The target is bacterial 6,7-dimethyl-8-ribityllumazine synthase.

Target sequence: MKQIAIILSEFNTKVTDGLLLGCKNALFERGVNDSEIKLLKVPGAFELPAAANQLTQLPDIKAVIVLGAIIKGETDHYTYICQAVSYGLMKVTLNSSIPVLFGVLTCPTFELAFNRSEPDDDNNKGYEVGIAAMDMLGI

Starting binder: SLLFDDDDDVDDLSPEQYEEYMQEYLVYSMLVRLARKLARENGKLNYGDYLKAVKKFLKRQKLDEKKYPKVITHSGKRGIKKYKKAEAKKQQ

Backbone model:
Amino acid sequence: MKQIAIILSEFNTKVTDGLLLGCKNALFERGVNDSEIKLLKVPGAFELPAAANQLTQLPDIKAVIVLGAIIKGETDHYTYICQAVSYGLMKVTLNSSIPVLFGVLTCPTFELAFNRSEPDDDNNKGYEVGIAAMDMLGI
Amino acid sequence: SLLFDDDDDVDDLSPEQYEEYMQEYLVYSMLVRLARKLARENGKLNYGDYLKAVKKFLKRQKLDEKKYPKVITHSGKRGIKKYKKAEAKKQQ
Repeated sequence: MKQIAIILSEFNTKVTDGLLLGCKNALFERGVNDSEIKLLKVPGAFELPAAANQLTQLPDIKAVIVLGAIIKGETDHYTYICQAVSYGLMKVTLNSSIPVLFGVLTCPTFELAFNRSEPDDDNNKGYEVGIAAMDMLGI
Repeated sequence: SLLFDDDDDVDDLSPEQYEEYMQEYLVYSMLVRLARKLARENGKLNYGDYLKAVKKFLKRQKLDEKKYPKVITHSGKRGIKKYKKAEAKKQQ
């Protein structure tokens, strides 16, 4: 049995936990059971590319969904971190034989990030990438 | 219900309580989306049809319906409200 991996950043958990709930909503709507989900938590967004790279190489994983939030003003390196994470994940995606879905919010404010992470909203970014993952898998 | 009791502050929950809160929110949000979907398909939400769909969904997810009575009620109301708001916006 192959699993869908979700990699969740634990920096800004009020936002990223909402992304996780939205993502699970999408997967469950498409018939995925909770036992088919592998959840890996990492300390922050900078750790996401390396974790995704490792998981895409495991034979038991059929897709990798990456969830995180980078909010301007929480680090002196906002633009740098956004670029490093986005580029790193794109490199992982291009080198992967399985889908890699980018669910990382990059927002100038907490309020904008929170607005994209409310679990029951249609515009939840985690929900969007969960649907995209299922579309890439043909389910 | 940790999600719907006004006395509970999310920041004060133990790790075990937070996990329970997250599970309730997961079910709540799923059922809001289900109610809204049914309303879109039928032009209104028949409560009996909603409860049948909820039972089927929770059984598929191996979840006990009896653990979520407030969640089921609140999600149905929320889903209808979101459907009506979206329909009003289309007619402007």

All structures and binding changes described here were predicted by computer rather than measured.

## Round 1: R60K

The predicted effect of R60K was neutral. In the binder's second helix, Arg60 had only grazed the target's Phe28 and Asn33, and lysine kept the charge without finding a steady partner. The starting design remained the current lead.

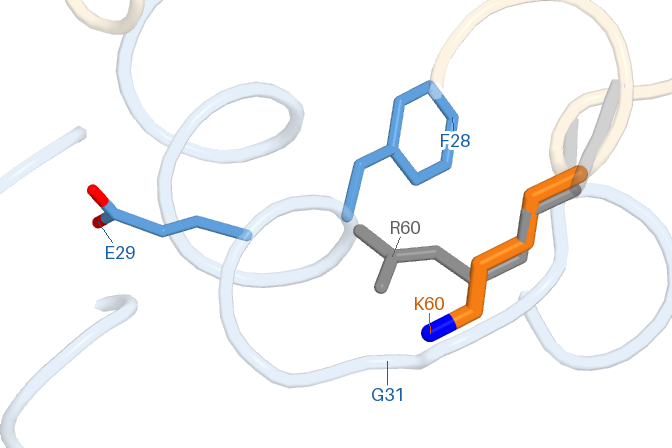
R60K is shown with the old side chain in gray, the new in orange, and target Phe28, Glu29 and Gly31 in blue. These views use one predicted model apiece and draw its polar contacts as dashes; the discussion ignores those that don't recur across predictions.

## Round 2: Y25R+Y28H+R60K

Y25R+Y28H+R60K had a positive predicted effect and became the current lead. In the binder's first helix, Tyr25 had rested against target Leu21 and Pro119, whereas arginine kept only Leu21. Binder His28 brushed target Asp120, as tyrosine had, and binder Lys60 found no steady partner. These contacts did not explain the gain, and no single edit could take the credit.

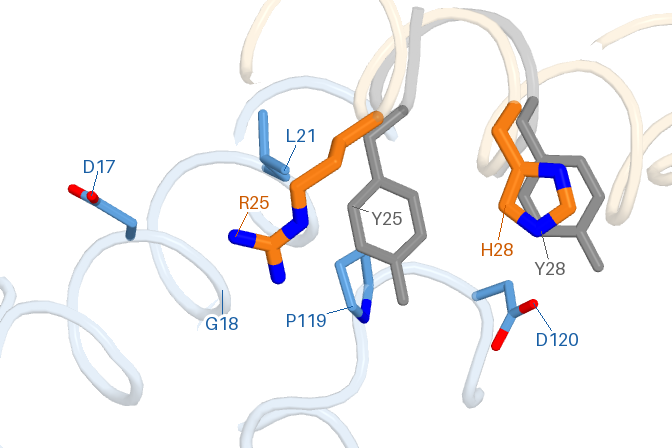
Y25R and Y28H appear beside target Leu21, Pro119 and Asp120.

## Round 3: Y18K+R25A+R33W

For Y18K+R25A+R33W, the predicted effect was strongly negative, and the binder could not be placed reliably. In the current lead, Tyr18 hydrogen-bonded to target Asp17. Binder Arg33 formed a salt bridge with target Asp122 and hydrogen bonds to target Asn25 and the backbone of Pro119 and Asp121. Tryptophan cannot reproduce that network, a plausible cause, though the other edits may have contributed.

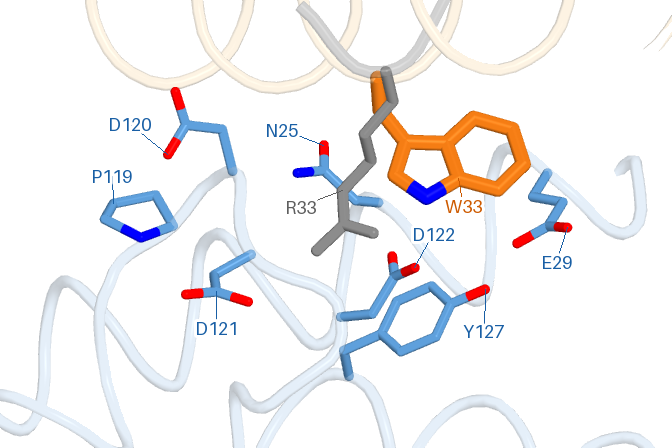
R33W is shown among target Asn25, Pro119, Asp122 and Tyr127.

## Round 4: L26F

L26F was neutral in the prediction and was not kept. Binder Leu26 had lain against target Leu21, Lys24 and Phe28. Phenylalanine gave up Leu21, while binder Met30 and Gln61 picked up contacts with target Asn25 and Phe28, respectively, perhaps an even trade.

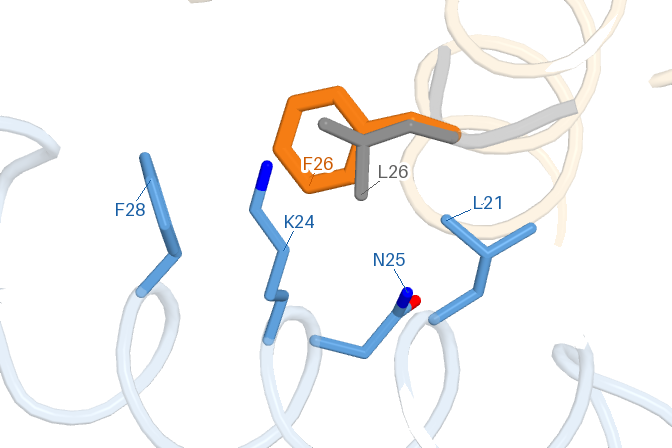
L26F appears with target Leu21, Lys24 and Phe28.

## Round 5: R25W+H28K+M30L

R25W+H28K+M30L produced a large negative predicted effect. Binder Trp25 reached beyond target Leu21 to Asp17, Gly18 and Pro119, and binder Lys28 turned a glancing contact with target Asp120 into a salt bridge. Binder Leu30 kept methionine's contacts and also leaned on target Asn25. The added contacts left the decline unexplained.

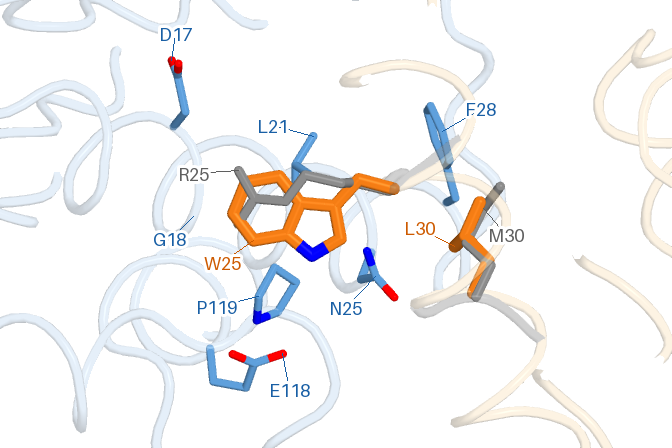
R25W and M30L are drawn with target Asp17, Leu21, Asn25, Phe28 and Pro119.

## Round 6: Y18F+R33F+R36K

The predicted effect of Y18F+R33F+R36K was sharply negative, with no dependable bound arrangement. The edits removed the hydroxyl from binder Tyr18, a hydrogen-bond partner of target Asp17, and replaced both arginines that paired with target Asp122. Phenylalanine at binder position 33 probably suited that acidic loop poorly, although it was not tested alone.

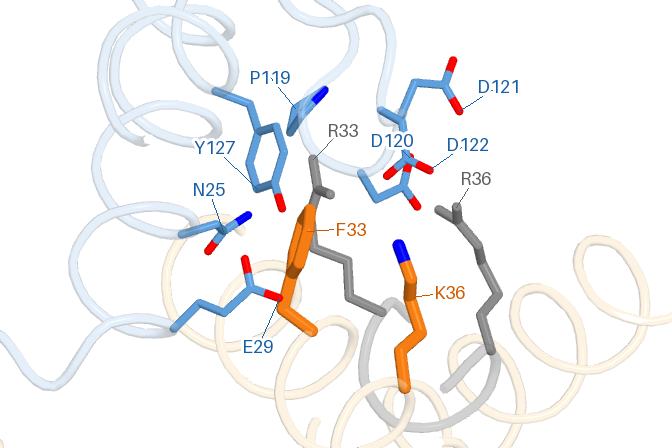
R33F and R36K are shown near target Asp120, Asp121, Asp122 and Tyr127.

## Round 7: D11N+M30E+K82E

With D11N+M30E+K82E, the predicted effect was strongly negative, and the binder's placement became uncertain. Its loop residue Asp11 had lacked a steady partner, but its Met30 had touched target Phe28, and Lys82, in its third helix, had formed salt bridges with target Asp120 and Asp121. Negative charge beside either an aromatic ring or an acidic loop could have been unfavorable.

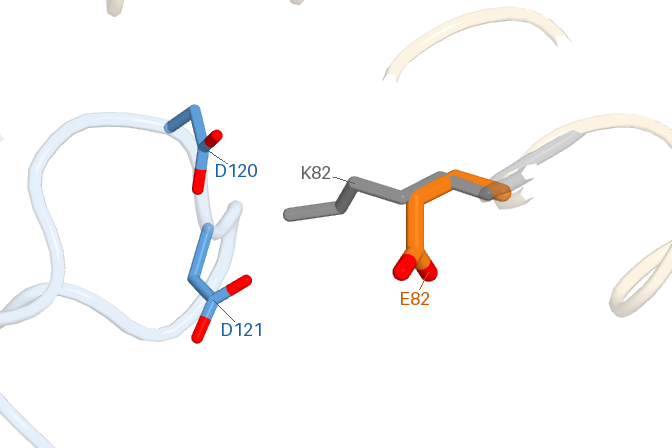
K82E, laid onto the current lead's pose, appears beside target Asp120 and Asp121.

## Round 8: S29T

S29T had a large negative predicted effect. Binder Ser29 had hydrogen-bonded to target Asn25 while nestling against Pro119 and Asp120. Threonine touched all three but lost the bond. Binder Met30 and Arg33 also lost their hydrogen bonds to target Asn25, and Arg33 lost another to the backbone of target Pro119. The extra methyl group apparently disturbed a closely fitted polar network.

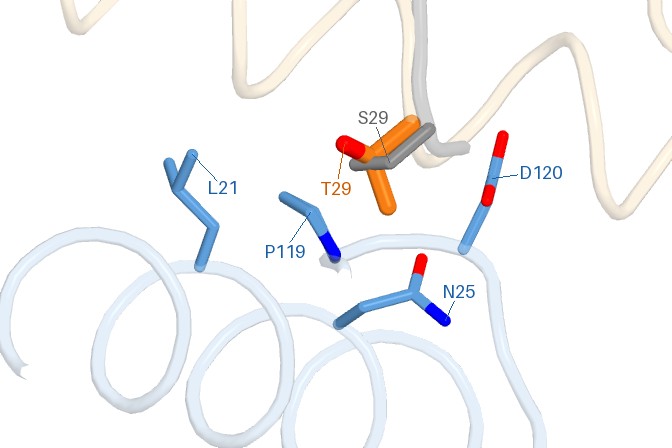
S29T is drawn with target Asn25, Pro119 and Asp120.

## Round 9: M30Y

The predicted effect of M30Y was positive, and the edit joined the current lead. Like methionine, binder Tyr30 met target Phe28 and kept a backbone hydrogen bond with Asn25, but it also lay against target Asn25 and Glu29. The broad ring probably covered this helical surface better. Elsewhere, binder Phe57 reached target Phe28, and new hydrogen bonds involving backbone linked binder Leu26 to target Asn25 and binder Lys60 to target Gly31.

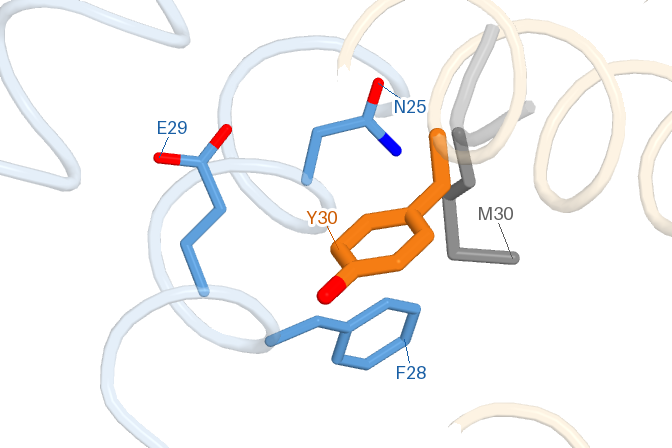
M30Y appears alongside target Asn25, Phe28 and Glu29.

## Round 10: Y30R+T73K+K82M

Y30R+T73K+K82M came out strongly negative in the prediction. Of tyrosine's target partners, binder Arg30 retained only Phe28. Binder Met82 still touched target Asp120 but could form no salt bridges, and position 73 had no steady contact before or after. Binder Arg33 gained a salt bridge to target Glu29, yet both it and Leu26 lost hydrogen bonds to target Asn25, which may have mattered more.

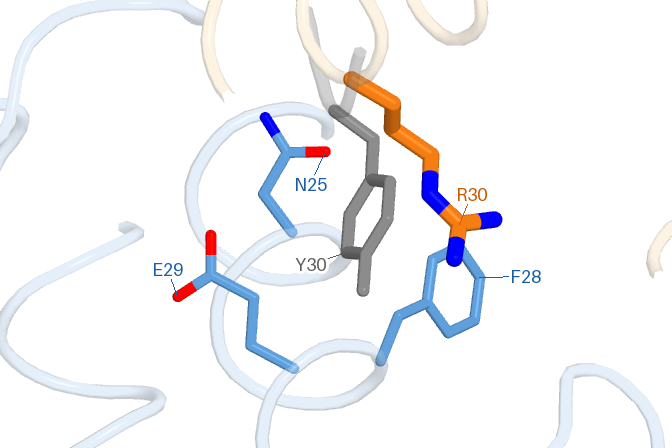
Y30R is shown with target Asn25, Phe28 and Glu29.

## Round 11: K82E

On its own, K82E had a neutral predicted effect and was not carried forward. Glutamate lost lysine's salt bridges to target Asp120 and Asp121, while binder Arg40 gained one to target Asp122, possibly compensating. Binder Lys82 therefore looked dispensable here, which cast more suspicion on position 30 in rounds 7 and 10.

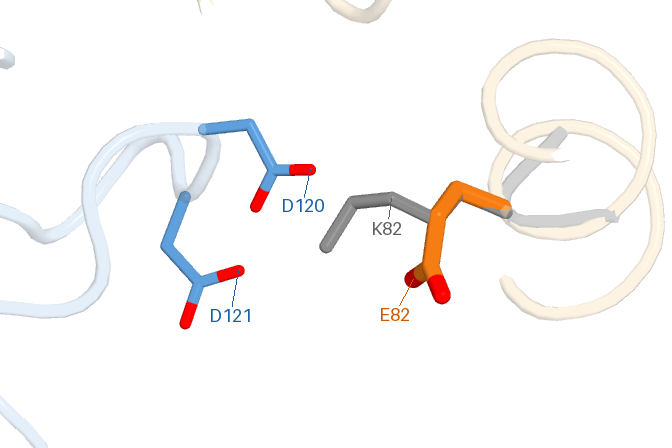
K82E is drawn beside target Asp120 and Asp121.

## Round 12: L26Y+R33K+R36Q

A large negative predicted effect followed L26Y+R33K+R36Q. Binder Lys33 kept the salt bridge to target Asp122 but none of arginine's hydrogen bonds to target Asn25 or the loop backbone. Binder Gln36 let go of target Asp122, and binder Tyr26 missed target Phe28. Charge alone seemed insufficient at position 33, though the losses could not be separated.

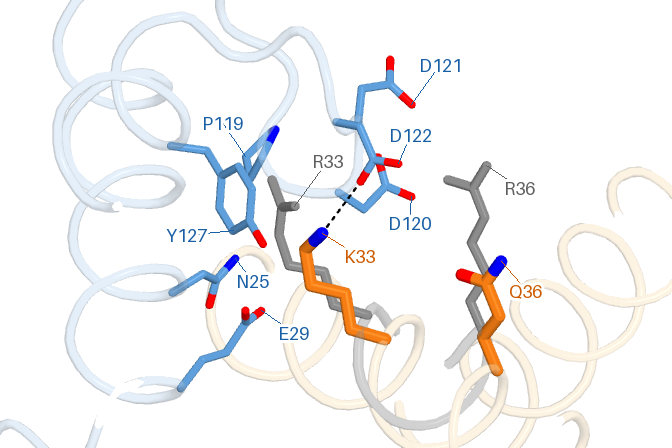
R33K and R36Q appear among target Asn25, Pro119, Asp122 and Tyr127.

## Round 13: M22R+R25F+L26G

The prediction for M22R+R25F+L26G was strongly negative and offered no trustworthy binding position. All three replaced residues had touched target Leu21, and binder Leu26 had also covered target Lys24 and Phe28. Glycine removes that nonpolar side chain and tends to loosen helices, so it may have contributed, as may the new charge at binder position 22.

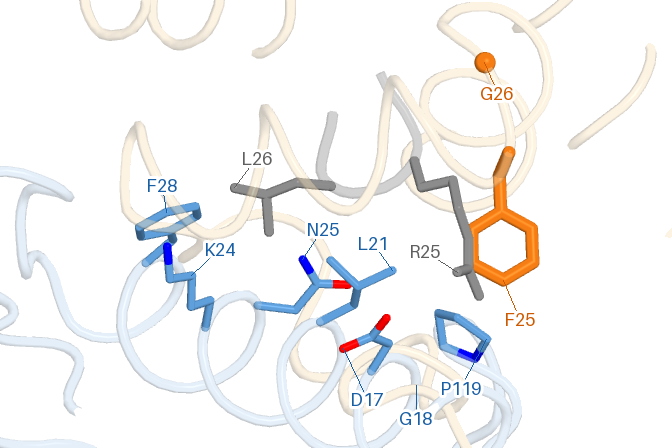
R25F and L26G, laid onto the current lead's pose, are shown with target Leu21, Lys24 and Phe28.

## Round 14: M22L+K60R+H74K

M22L+K60R+H74K left predicted binding about the same, so the current lead stood. Binder Leu22 kept methionine's contact with target Asp17 but not Leu21. Binder Arg60 reproduced lysine's hydrogen bonds to target Asn33 and the Gly31 backbone, suggesting that either long, basic side chain could serve. Binder position 74 still had no steady partner, while binder Glu19 gained a salt bridge to target Lys41.

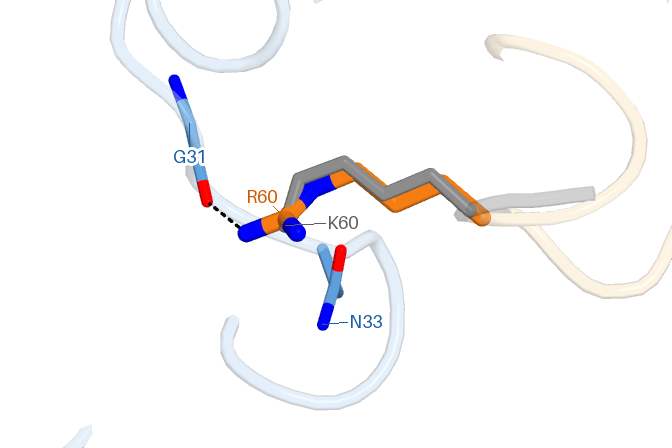
K60R appears next to target Gly31 and Asn33.

## Round 15: R25Q+L26F+R33K

For R25Q+L26F+R33K, the predicted effect was heavily negative. Binder Gln25 preserved the contact with target Leu21, and L26F alone had been neutral in an earlier background. That made R33K the likeliest cause: lysine again paired with target Asp122 but lacked the hydrogen bonds that arginine's branched head could supply.

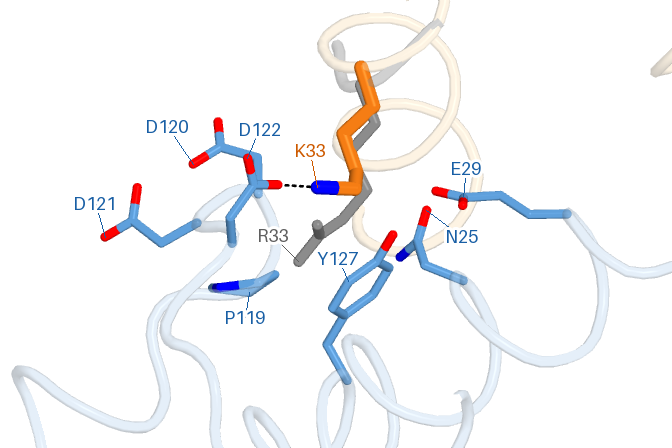
R33K is drawn with target Asn25, Pro119, Asp122 and Tyr127.

## Round 16: Y30N+F57L+K82Y

Y30N+F57L+K82Y gave a strongly negative predicted effect. Binder Asn30 only skimmed target Asn25 and Phe28, and binder Leu57 no longer held Phe28. Binder Tyr82 exchanged lysine's salt bridges for a hydrogen bond to target Asp120. Removing both aromatic rings beside target Phe28 probably did the most harm, and neighboring hydrogen bonds to target Asn25 and Gly31 also disappeared.

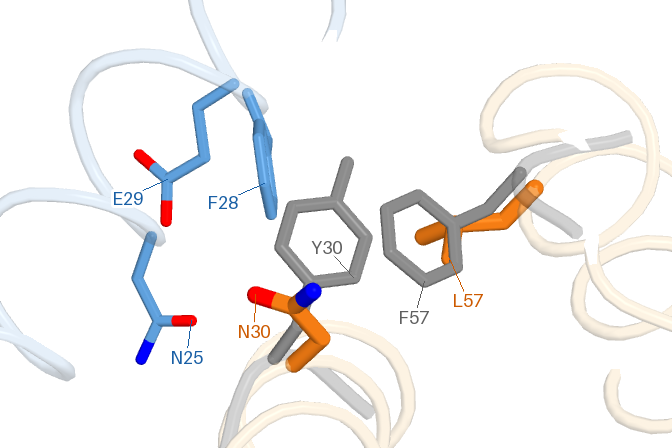
Y30N and F57L are shown near target Asn25, Phe28 and Glu29.

## Round 17: R33Y+Q61R+R78L

The predicted effect of R33Y+Q61R+R78L was strongly negative, and no reliable complex emerged. Binder Gln61 had hydrogen-bonded to the backbone of target Val32 and Asp34, and binder Arg78 had paired with target Asp120. Losing the binder's Arg33 network would fit earlier rounds, but any of the three edits could have contributed.

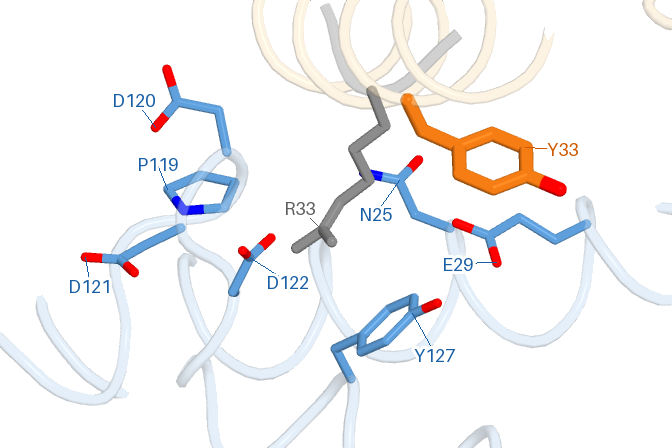
R33Y appears with target Asn25, Asp120, Asp122 and Tyr127.

## The best design and what the target wants

The best design carried Y25R+Y28H+M30Y+R60K, from rounds 2 and 9. Its interface was confidently modelled, and its predicted binding was better than the starting design's.

Final binder: SLLFDDDDDVDDLSPEQYEEYMQERLVHSYLVRLARKLARENGKLNYGDYLKAVKKFLKKQKLDEKKYPKVITHSGKRGIKKYKKAEAKKQQ

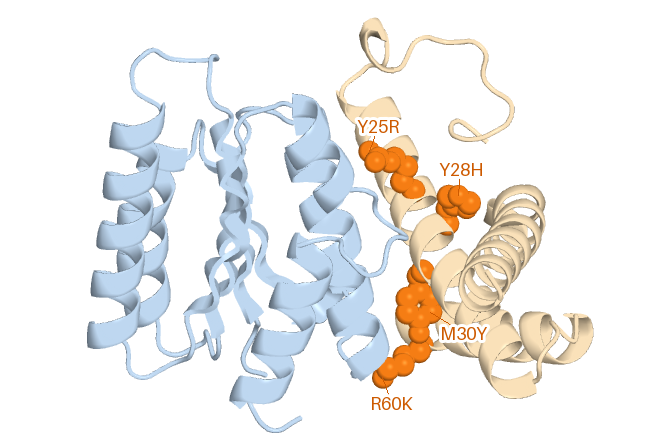
The whole final complex shows the target in pale blue, the binder in pale orange, and side chains that differ from the start as orange spheres.

The predictions favored a first helix that joined target Asn25 to the acidic loop from Pro119 to Asp122. That meant a small serine at binder position 29, where even threonine was costly, and arginine at 33. Every variant replacing that arginine fared far worse, although each carried other edits. Binder Arg36 and Arg78 added salt bridges whose separate worth was untested.

Along the target's helix, the predictions favored tyrosine at binder position 30, with Phe57 beside it on target Phe28, and a sizable nonpolar residue at 26, either leucine or phenylalanine. Binder position 60 accepted lysine or arginine, and 82 tolerated charge reversal. Variants with glycine at binder position 26, or with glutamate, arginine or asparagine at 30, were disfavored, always in combination with other edits. Extra contacts alone were a poor guide, and the favored designs covered target Phe28 while preserving the hydrogen bonds around target Asn25.